The target is a pentapeptide repeat-containing protein from Cetobacterium.

Target sequence: MYFEEDIIGINLEDKTIFSKEIVKTNFEKCSFNNVTFSDCEFEEVVFEKCKFDSVKLDNVKLNGVTFKNCEFKNVNFSKISKFIIDFKIIDSFIKFCIFDDLELDDLEFLKNEFESCTFQKCSLKKSKFNNSNFKDTVFYECNLEKSDLSDCSSLEIDVMNNRTKGAKVSIDLALNIVKKLGLKIV

Starting minibinder sequence: MSEERRRGRAEAQAIKRDAFAELLLLPGDEEIPDLDSPEGRRIRRRRAELDRIVAAAARYLRRH

The two are predicted to dock like this:
């Protein structure tokens, strides 16, 4: 399905969308609740002001996809296709989401609110999380080398369980890292 | 922008939205065991119809 248009206000619930190819399409104010995208490909697609609640992304290719001002709840990104991973999430709310065993180098996650999310065994080298807030969100066994974590709030990173060499951090995050290592700051 | 033009654009957007949503849910050719069956032909005819509906709505929106 090759379509270069703006699609506004689709609301789908309890559906499976199988093997669709969506190119240069802008989705605005769409809502997907308990929807499975199986074997779909999104190329040069923008989702703006969209809601994804309990959405499954089974073998989905994200090639030049932007999520802006979106809301994600209970979405497991771990099942996306690993052949091409090229997306960004900006100005969005992300809750109860999982990123496991993904190659996410150089990707942008700017101005987001993460709550109760897990990043595990991900490569996030040179990724950008600038101006994002984190609540109860865990990074475990991730490679965050040379990533930009400046101006993030409530971020907790265990440098013994993550690779962080060269990552940019604000003073607040640096102090939390030091305190977690058992040092006292005077 | 006149009230008539605003109403016409809203109708075109809704038509495009609904047709696109149906296109997303229609079975693809790989999901149809026999493309030459009555059901297979019906689905392909409906897809072609929906493609035309989306195109027509898009043309209206570009002109108005």
């Amino acid at each position: 399905m090759y379509f270069e248009e703006d699609i506004i206000g689709i609301n789908l619930e309890d559906k499976t969308i199988f093997s669709k190819e969506i190119v240069k399409t802008n989705f605005e104010k769409c809502s997907f609740n308990n929807v499975t995208f199986s074997d779909c490909e999104f190329e040069e697609v923008v989702f703006e002001k969209c809601k994804f609640d309990s959405v499954k992304l089974d073998n989905v290719k994200l090639n030049g996809v932007t999520f802006k001002n979106c809301e994600f709840k209970n979405v497991n990104f771990s099942k996306i296709s690993k052949f091409i991973i090229d997306f960004k999430i900006i100005d969005s709310f992300i809750k109860f989401c999982i990123f496991d065993d993904l190659e996410l180098d150089d990707l942008e996650f700017l101005k987001n609110e993460f709550e109760s999310c897990t990043f595990q065994k991900c490569s996030l080298k040179k990724s950008k999380f600038n101006n994002s807030n984190f609540k109860d969100t865990v990074f475990y066994e991730c490679n965050l080398e040379k990533s930009d974590l400046s101006d993030c709030s409530s971020l907790e990173i265990d440098v013994m369980n993550n690779r962080t060499k060269g990552a940019k951090v604000s003073i607040d995050l640096a102090l939390n890292i030091v305190k977690k290592l058992g040092l006292k700051i005077v | 922008m006149s009230e008539e033009r605003r109403r016409g654009r809203a109708e075109a957007q809704a038509i495009k939205r609904d047709a696109f949503a149906e296109l997303l849910l229609l079975p693809g050719d790989e999901e149809i065991p026999d493309l030459d069956s009555p059901e297979g032909r019906r689905i392909r005819r409906r897809r072609a119809e929906l493609d035309r509906i989306v195109a027509a709505a898009a043309r209206y929106l570009r002109r108005h």

All structures and outcomes here come from computational prediction, and real binding may differ.

## Mutant 1: p.Arg17Ile

The starting design is the first reference, the design to beat. Arg17, in the binder's first helix, lies against target Ile8, Gly9 and Ile10. Is it correct to say that p.Arg17Ile outperforms the reference?

No, it is predicted to underperform, and the reference stays. Ile17 keeps both target isoleucines but misses Gly9, and binder Lys16 loses target Ile7. A short, branched side chain probably cannot cover this stretch as arginine does.

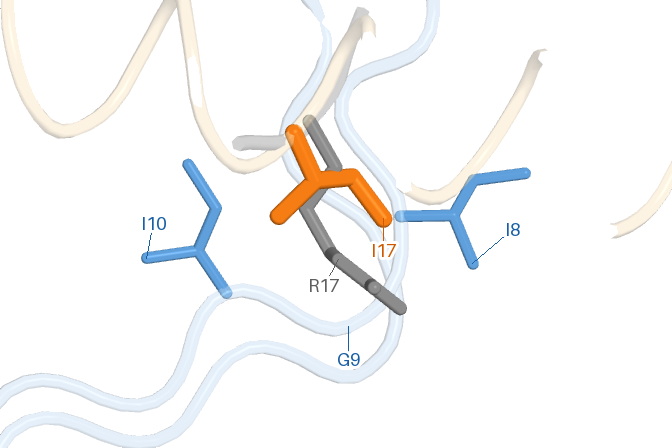
The p.Arg17Ile site with target Ile8, Gly9 and Ile10, showing the old side chain in gray, the new in orange and the target in blue. In every panel, a dashed line is a polar contact in that particular model; some don't hold up in repeat predictions, and the text doesn't count them.

## Mutant 2: p.Glu30Tyr

Glu30, in the loop between the binder's helices, hydrogen bonds to target Ser19. Say we engineer in p.Glu30Tyr: gain, loss or no real change in binding?

No real change is predicted, so Glu30 stays. Tyr30 only grazes Ser19, while binder Leu23 picks up target Phe3. The hydrogen bond seems to be worth little, or the new contact offsets its loss.

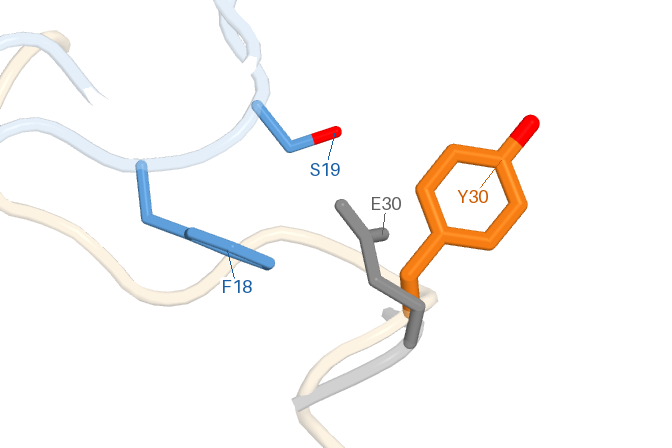
The p.Glu30Tyr site with target Phe18 and Ser19.

## Mutant 3: p.Glu31Gln, p.Val54Phe and p.Ala58Val

Binder loop residue Glu31 rests on target Phe18. In the second helix, Val54 contacts target Phe3 and Ala58 brushes target Glu5. Do p.Glu31Gln, p.Val54Phe and p.Ala58Val together improve, impair or maintain binding?

They likely improve it, by prediction, and this mutant becomes the reference. Gln31 keeps Phe18, Phe54 spans Phe3, Glu5 and Ile7, and Val58 settles against Glu5. The larger hydrophobic side chains plausibly fill spare room, though the credit cannot be divided among the three substitutions.

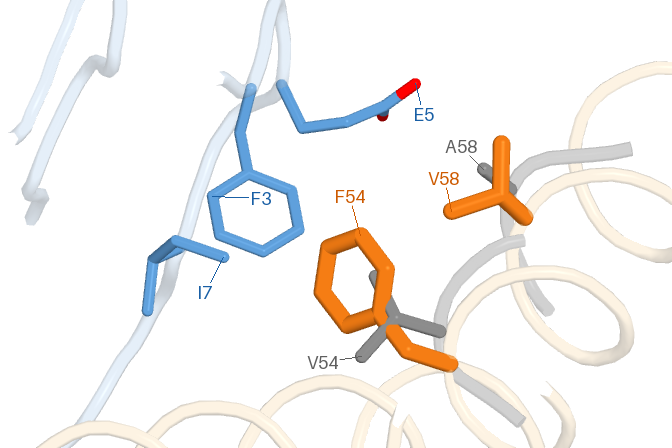
The p.Val54Phe and p.Ala58Val sites with target Phe3, Glu5 and Ile7.

## Mutant 4: p.Arg17Met and p.Leu24Tyr

In the binder's first helix, Arg17 covers target Ile8 to Ile10, and Leu24 meets target Ile17 and Ile22. Are p.Arg17Met and p.Leu24Tyr tolerated without loss of affinity?

No, predicted affinity falls sharply, and both are dropped. The mutant cannot be placed reliably on the target, so there are no contacts to interpret. Tyrosine may crowd leucine's hydrophobic site, but losing arginine could equally be responsible.

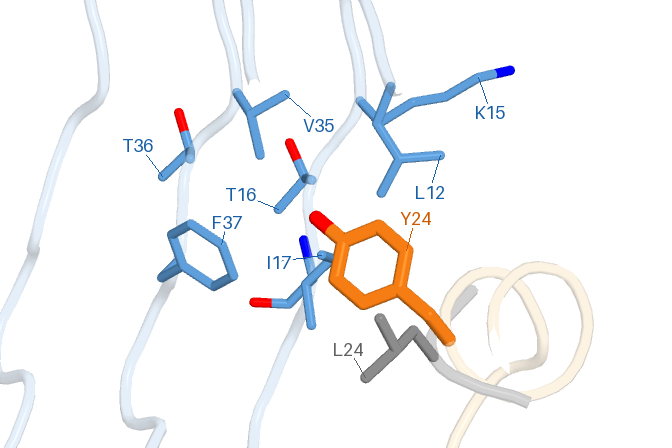
The p.Leu24Tyr site, laid onto the earlier design's pose, with target residues including Leu12, Lys15, Ile17 and Phe37.

## Mutant 5: p.Arg17Asn and p.Pro38Asp

Binder Arg17 lies along target Ile8 to Ile10, while Pro38, in the second helix, has no lasting target contact. Does the mutant with p.Arg17Asn and p.Pro38Asp outperform the reference?

No, it underperforms in the prediction and is set aside. Asn17 hydrogen bonds to the Ile8 backbone and touches both isoleucines, but not Gly9. Binder Gln13 gains target Ile8, and binder Ala21 loses Ile10. The new bond may not repay the shorter reach, although Asp38, still away from the target, could also matter.

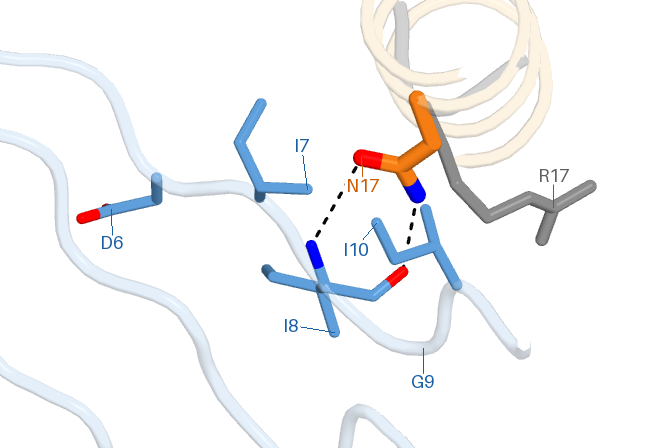
The p.Arg17Asn site with target Asp6 through Ile10.

## Mutant 6: p.Phe54Tyr and p.Arg62Asp

On the binder's second helix, Phe54 sits against target Phe3, Glu5 and Ile7, and Arg62 forms a salt bridge with Glu5. Suppose we introduce p.Phe54Tyr and p.Arg62Asp: gain, loss or no real change?

A loss is predicted, and the reference holds. Tyr54 leaves Phe3 and only skims Glu5 and Ile7, while Asp62 makes no lasting contact. Binder Leu23 gains target Tyr2. A hydroxyl in a largely hydrophobic patch and an acid replacing Glu5's positive partner are both plausible costs.

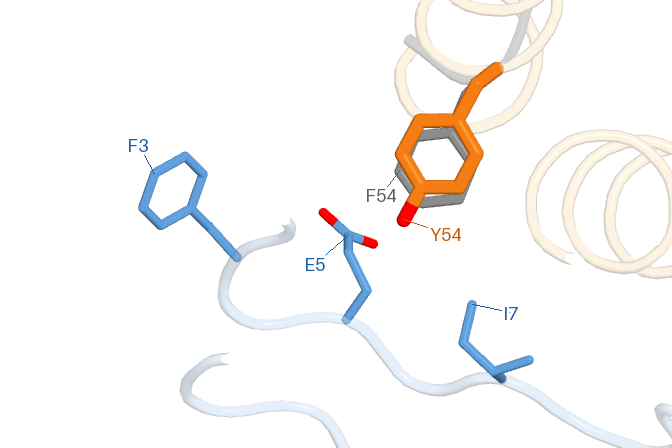
The p.Phe54Tyr site with target Phe3, Glu5 and Ile7.

## Mutant 7: p.Ala21Pro

Ala21, within the binder's first helix, touches target Ile10. Would p.Ala21Pro improve, impair or maintain binding?

It likely impairs predicted binding severely, so alanine stays. Pro21 still touches Ile10, but binder Arg17 loses target Ile8 and binder Leu24 loses target Ile22. Proline cannot donate a backbone hydrogen bond and probably distorts the helix, displacing residues a turn away on either side.

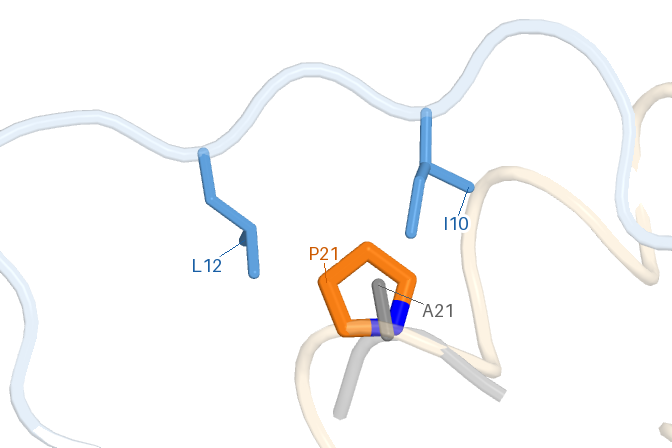
The p.Ala21Pro site with target Ile10 and Leu12.

## Mutant 8: p.Arg17Phe, p.Leu24Phe and p.Arg62His

Binder Arg17 contacts target Ile8 to Ile10, Leu24 contacts target Ile17 and Ile22, and Arg62 pairs with target Glu5. Can the binder take p.Arg17Phe, p.Leu24Phe and p.Arg62His without losing affinity?

No, a large loss is expected, and none is kept. The model finds no dependable binding arrangement. Rigid rings may fit the first helix's sites poorly, and mostly neutral histidine is a weak substitute in a salt bridge, but these effects cannot be separated.

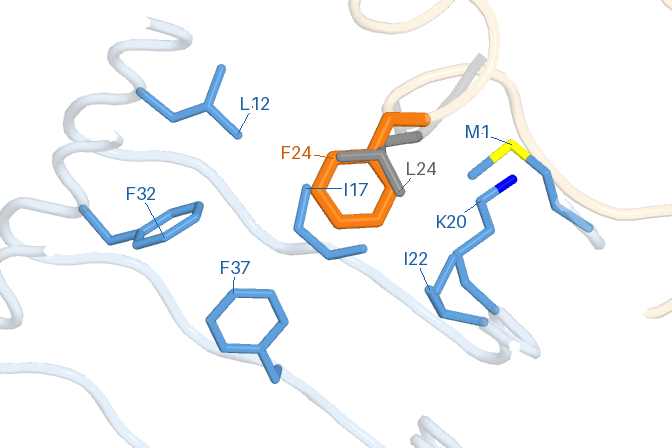
The p.Leu24Phe site with target residues including Leu12, Ile17, Ile22 and Phe37.

## Mutant 9: p.Phe20Trp and p.Gln31Pro

Phe20, in the binder's first helix, contacts target Phe3, Ile7, Ile10 and Phe27, and loop residue Gln31 rests on target Phe18. Is it correct that p.Phe20Trp with p.Gln31Pro beats the reference?

No, the pair is predicted to fall far short and is discarded. Trp20 trades Phe3 for Tyr2 and Ile22, and Pro31 leaves Phe18. Binder Leu24 shifts from target Ile22 to Lys20, and binder Asp51 hydrogen bonds to Tyr2. Tryptophan's bulk may force a poorer seating, or proline may reshape the loop.

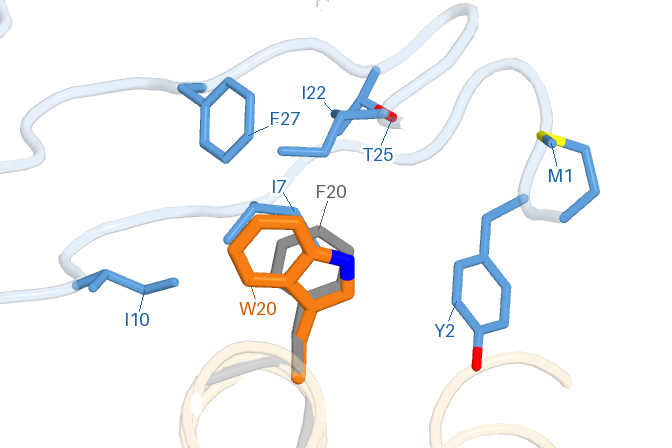
The p.Phe20Trp site with target residues including Tyr2, Ile7, Ile10, Ile22 and Phe27.

## Mutant 10: p.Asp51Glu and p.Arg63Glu

Neither Asp51 nor Arg63, both in the binder's second helix, holds a lasting target contact. Say we make p.Asp51Glu and p.Arg63Glu: gain, loss or no real change?

A gain is predicted, making this the reference. Glu51 just reaches target Phe3, and Glu63 stays clear of the target, so the contacts do not explain the result. Glutamate suits a helix better than aspartate does, which may help at position 51.

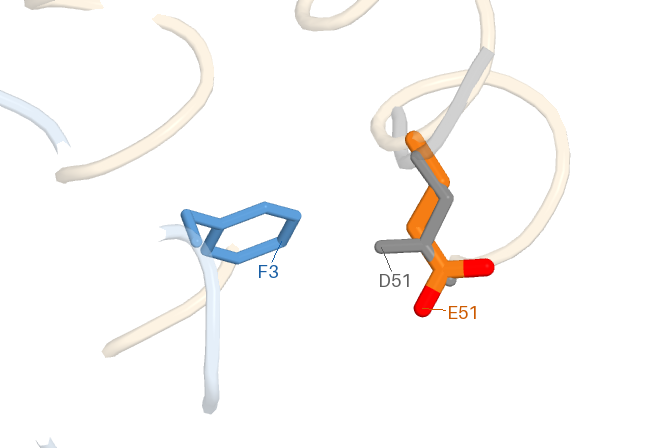
The p.Asp51Glu site with target Phe3.

## Mutant 11: p.Gln13Tyr and p.Phe54Met

Binder Gln13 grazes target Ile8, while Phe54 covers target Phe3, Glu5 and Ile7. Do p.Gln13Tyr and p.Phe54Met improve, impair or maintain binding?

They likely impair it, according to the model, and are not kept. Tyr13 leans on Ile8 and binder Lys16 regains Ile7, but Met54 holds only Phe3. A flexible chain probably covers this patch less well than a flat ring, though Tyr13 may share the blame.

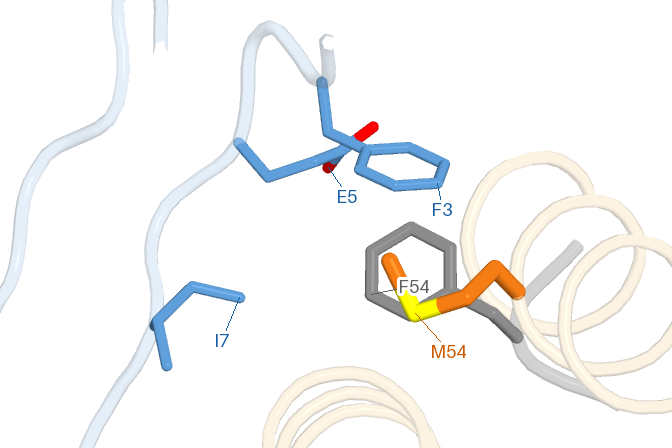
The p.Phe54Met site with target Phe3, Glu5 and Ile7.

## Mutant 12: p.Arg17Trp and p.Gly28Glu

Binder Arg17 runs across target Ile8 to Ile10, and loop residue Gly28 makes only glancing contact with target Lys20. Are p.Arg17Trp and p.Gly28Glu tolerated without loss of affinity?

No, computed affinity drops steeply, and the reference stands. Trp17 hydrogen bonds to the target Asp6 backbone and lies on Ile7 and Ile8, abandoning Gly9 and Ile10. Glu28 forms a salt bridge with Lys20, but binder Leu23, Leu24 and Glu30 lose target Phe3, Ile22 and Ser19, respectively. The new polar contacts seem to come at the expense of the wider fit.

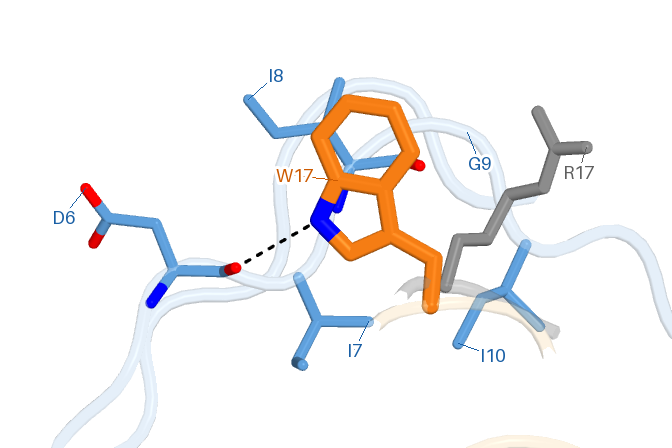
The p.Arg17Trp site with target Asp6 through Ile10.

## Mutant 13: p.Arg17Met

Binder Arg17 still contacts target Ile8, Gly9 and Ile10. Is it correct to say that p.Arg17Met alone outperforms the reference?

No, it is predicted to underperform by a wide margin, so arginine stays. Met17 touches target Ile7, Ile8 and Ile10 but misses Gly9, and binder Leu24 loses target Ile22. A long hydrophobic chain is apparently not enough, and arginine's extra reach or charged tip may matter. This substitution could also account for the loss in mutant 4.

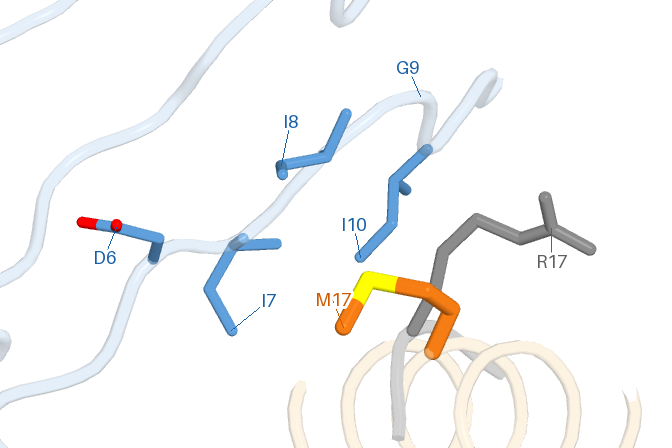
The p.Arg17Met site with target Asp6 through Ile10.

## Mutant 14: p.Phe20Met, p.Leu25Asn and p.Glu30Val

Binder Phe20 now contacts target Met1, Phe3, Ile7, Ile10, Thr25 and Phe27. Leu25 lies on target Lys15, and Glu30 hydrogen bonds to target Ser19. Suppose we combine p.Phe20Met, p.Leu25Asn and p.Glu30Val: gain, loss or no real change?

A large loss is predicted, and all three are dropped. No trustworthy complex emerges, leaving the cause open. One candidate is Asn25, which is polar and less suited to a helix than leucine.

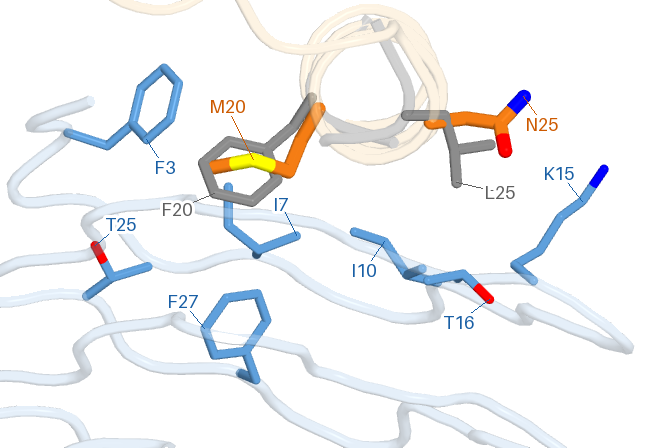
The p.Phe20Met and p.Leu25Asn sites with target residues including Phe3, Ile7, Ile10, Lys15 and Phe27.

## Mutant 15: p.Phe20Ala

Binder Phe20 sits among target Met1, Phe3, Ile7, Ile10, Thr25 and Phe27. Would p.Phe20Ala improve, impair or maintain binding?

It likely improves modelled binding, and this mutant becomes the reference. Ala20 touches only Phe3 and Ile7, but its neighbors rearrange. Binder Leu23 gains target Tyr2, Leu24 gains Phe3 and Leu25 gains Leu12, while Leu23 and Leu24 release Met1 and Leu24 releases Ile22. A small side chain may let the helix seat better, so the ring's many contacts need not have been helping.

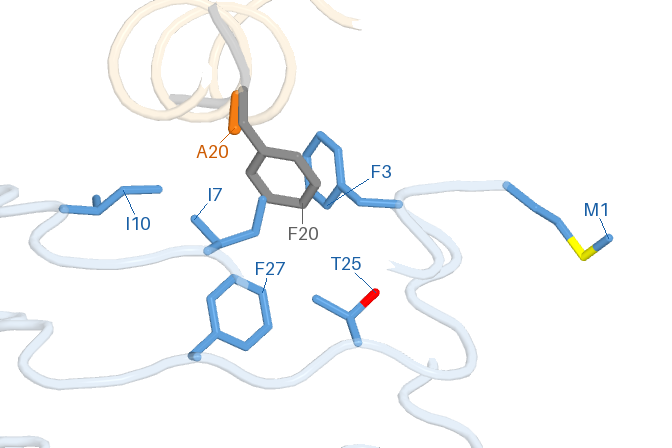
The p.Phe20Ala site with target Met1, Phe3, Ile7, Ile10, Thr25 and Phe27.

## Mutant 16: p.Leu24Phe and p.Phe54Pro

Binder Leu24 contacts target Phe3 and Ile17, and Phe54 contacts target Phe3, Glu5 and Ile7. Are p.Leu24Phe and p.Phe54Pro tolerated without loss of affinity?

No, much of the predicted affinity is lost, and neither is kept. The binder's placement becomes too uncertain to read. Proline removes the ring and probably disrupts the second helix, so the effect of Phe24 itself remains unknown.

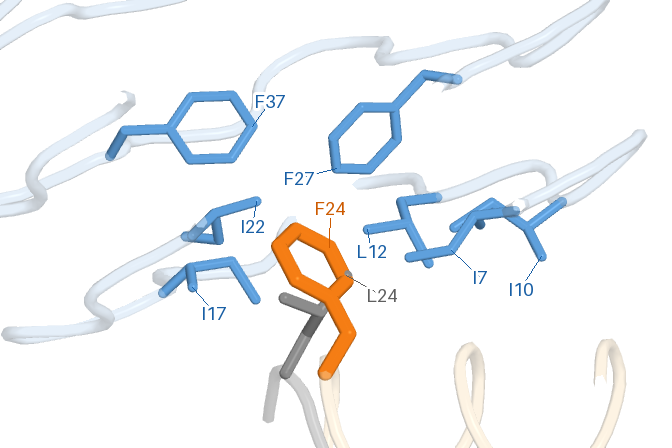
The p.Leu24Phe site with target residues including Ile7, Ile10, Leu12, Ile17 and Ile22.

## Mutant 17: p.Leu23Phe

Leu23, in the binder's first helix, rests on target Tyr2 and Phe3. Does p.Leu23Phe outperform the reference?

No, it is predicted to underperform, so leucine stays. Phe23 contacts target Met1, Phe3 and Lys20 but not Tyr2. Binder Glu51 also loses its packing and hydrogen bond with Tyr2, and both it and Phe54 pick up Met1. The larger ring may push the target's N-terminal segment into a less favorable position.

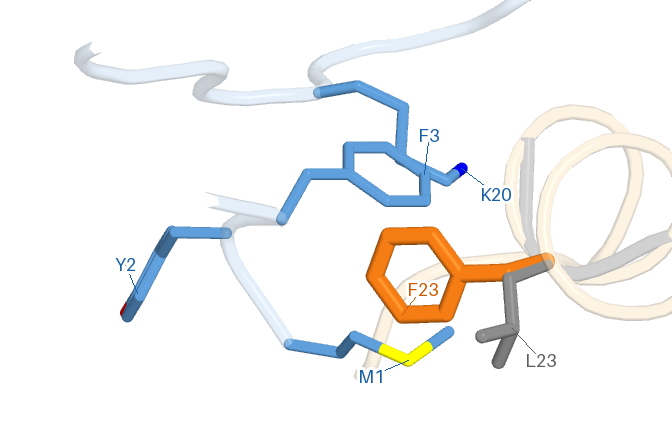
The p.Leu23Phe site with target Met1, Tyr2, Phe3 and Lys20.

## What the predictions favor

The best design is mutant 15, carrying p.Phe20Ala, p.Glu31Gln, p.Asp51Glu, p.Val54Phe, p.Ala58Val and p.Arg63Glu. Its interface is modelled with confidence, and it is predicted to bind far better than the starting design.

Final sequence: MSEERRRGRAEAQAIKRDAAAELLLLPGDEQIPDLDSPEGRRIRRRRAELERIFAAAVRYLREH

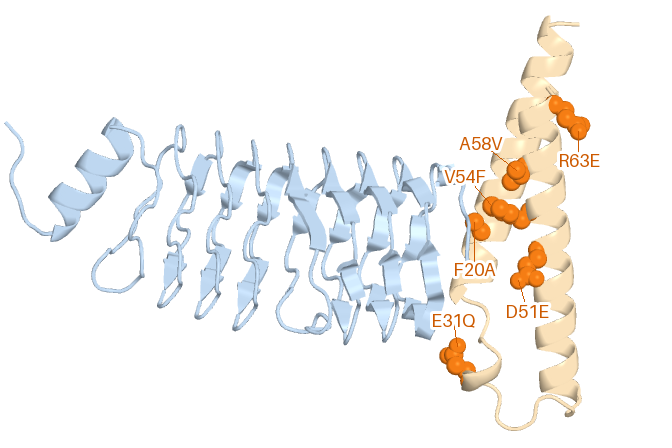
The whole final complex, with the target in pale blue, the binder in pale orange and side chains that differ from the start as orange spheres.

On the binder's first helix, the predictions favor arginine at 17, across target Ile8 to Ile10, and small alanines at 20 and 21, against Phe3, Ile7 and Ile10. Leucines at 23, 24 and 25 cover target Tyr2, Phe3, Leu12, Lys15 and Ile17. In the binder's loop, the Leu26 backbone hydrogen bonds to target Lys20 and Gln31 rests on Phe18, while position 30 accepts tyrosine as well as glutamate.

On the second helix, they favor phenylalanine at 54, over target Phe3, Glu5 and Ile7, with Val58 beside it and Glu51 hydrogen bonding to Tyr2. Binder Lys16 and Arg62 both supply positive charge to target Glu5. These preferences are less certain, since they rest on combined substitutions or, for Lys16, on contacts alone.

The predictions argue most directly against replacing binder Arg17, putting proline at 21, or having phenylalanine at 20 or 23. Aromatic rings at 24 and replacements of Phe54 or Arg62 also fare poorly, though only in combinations. Overall, they favor side chains sized to let both helices settle on the target over those that simply make the most contacts.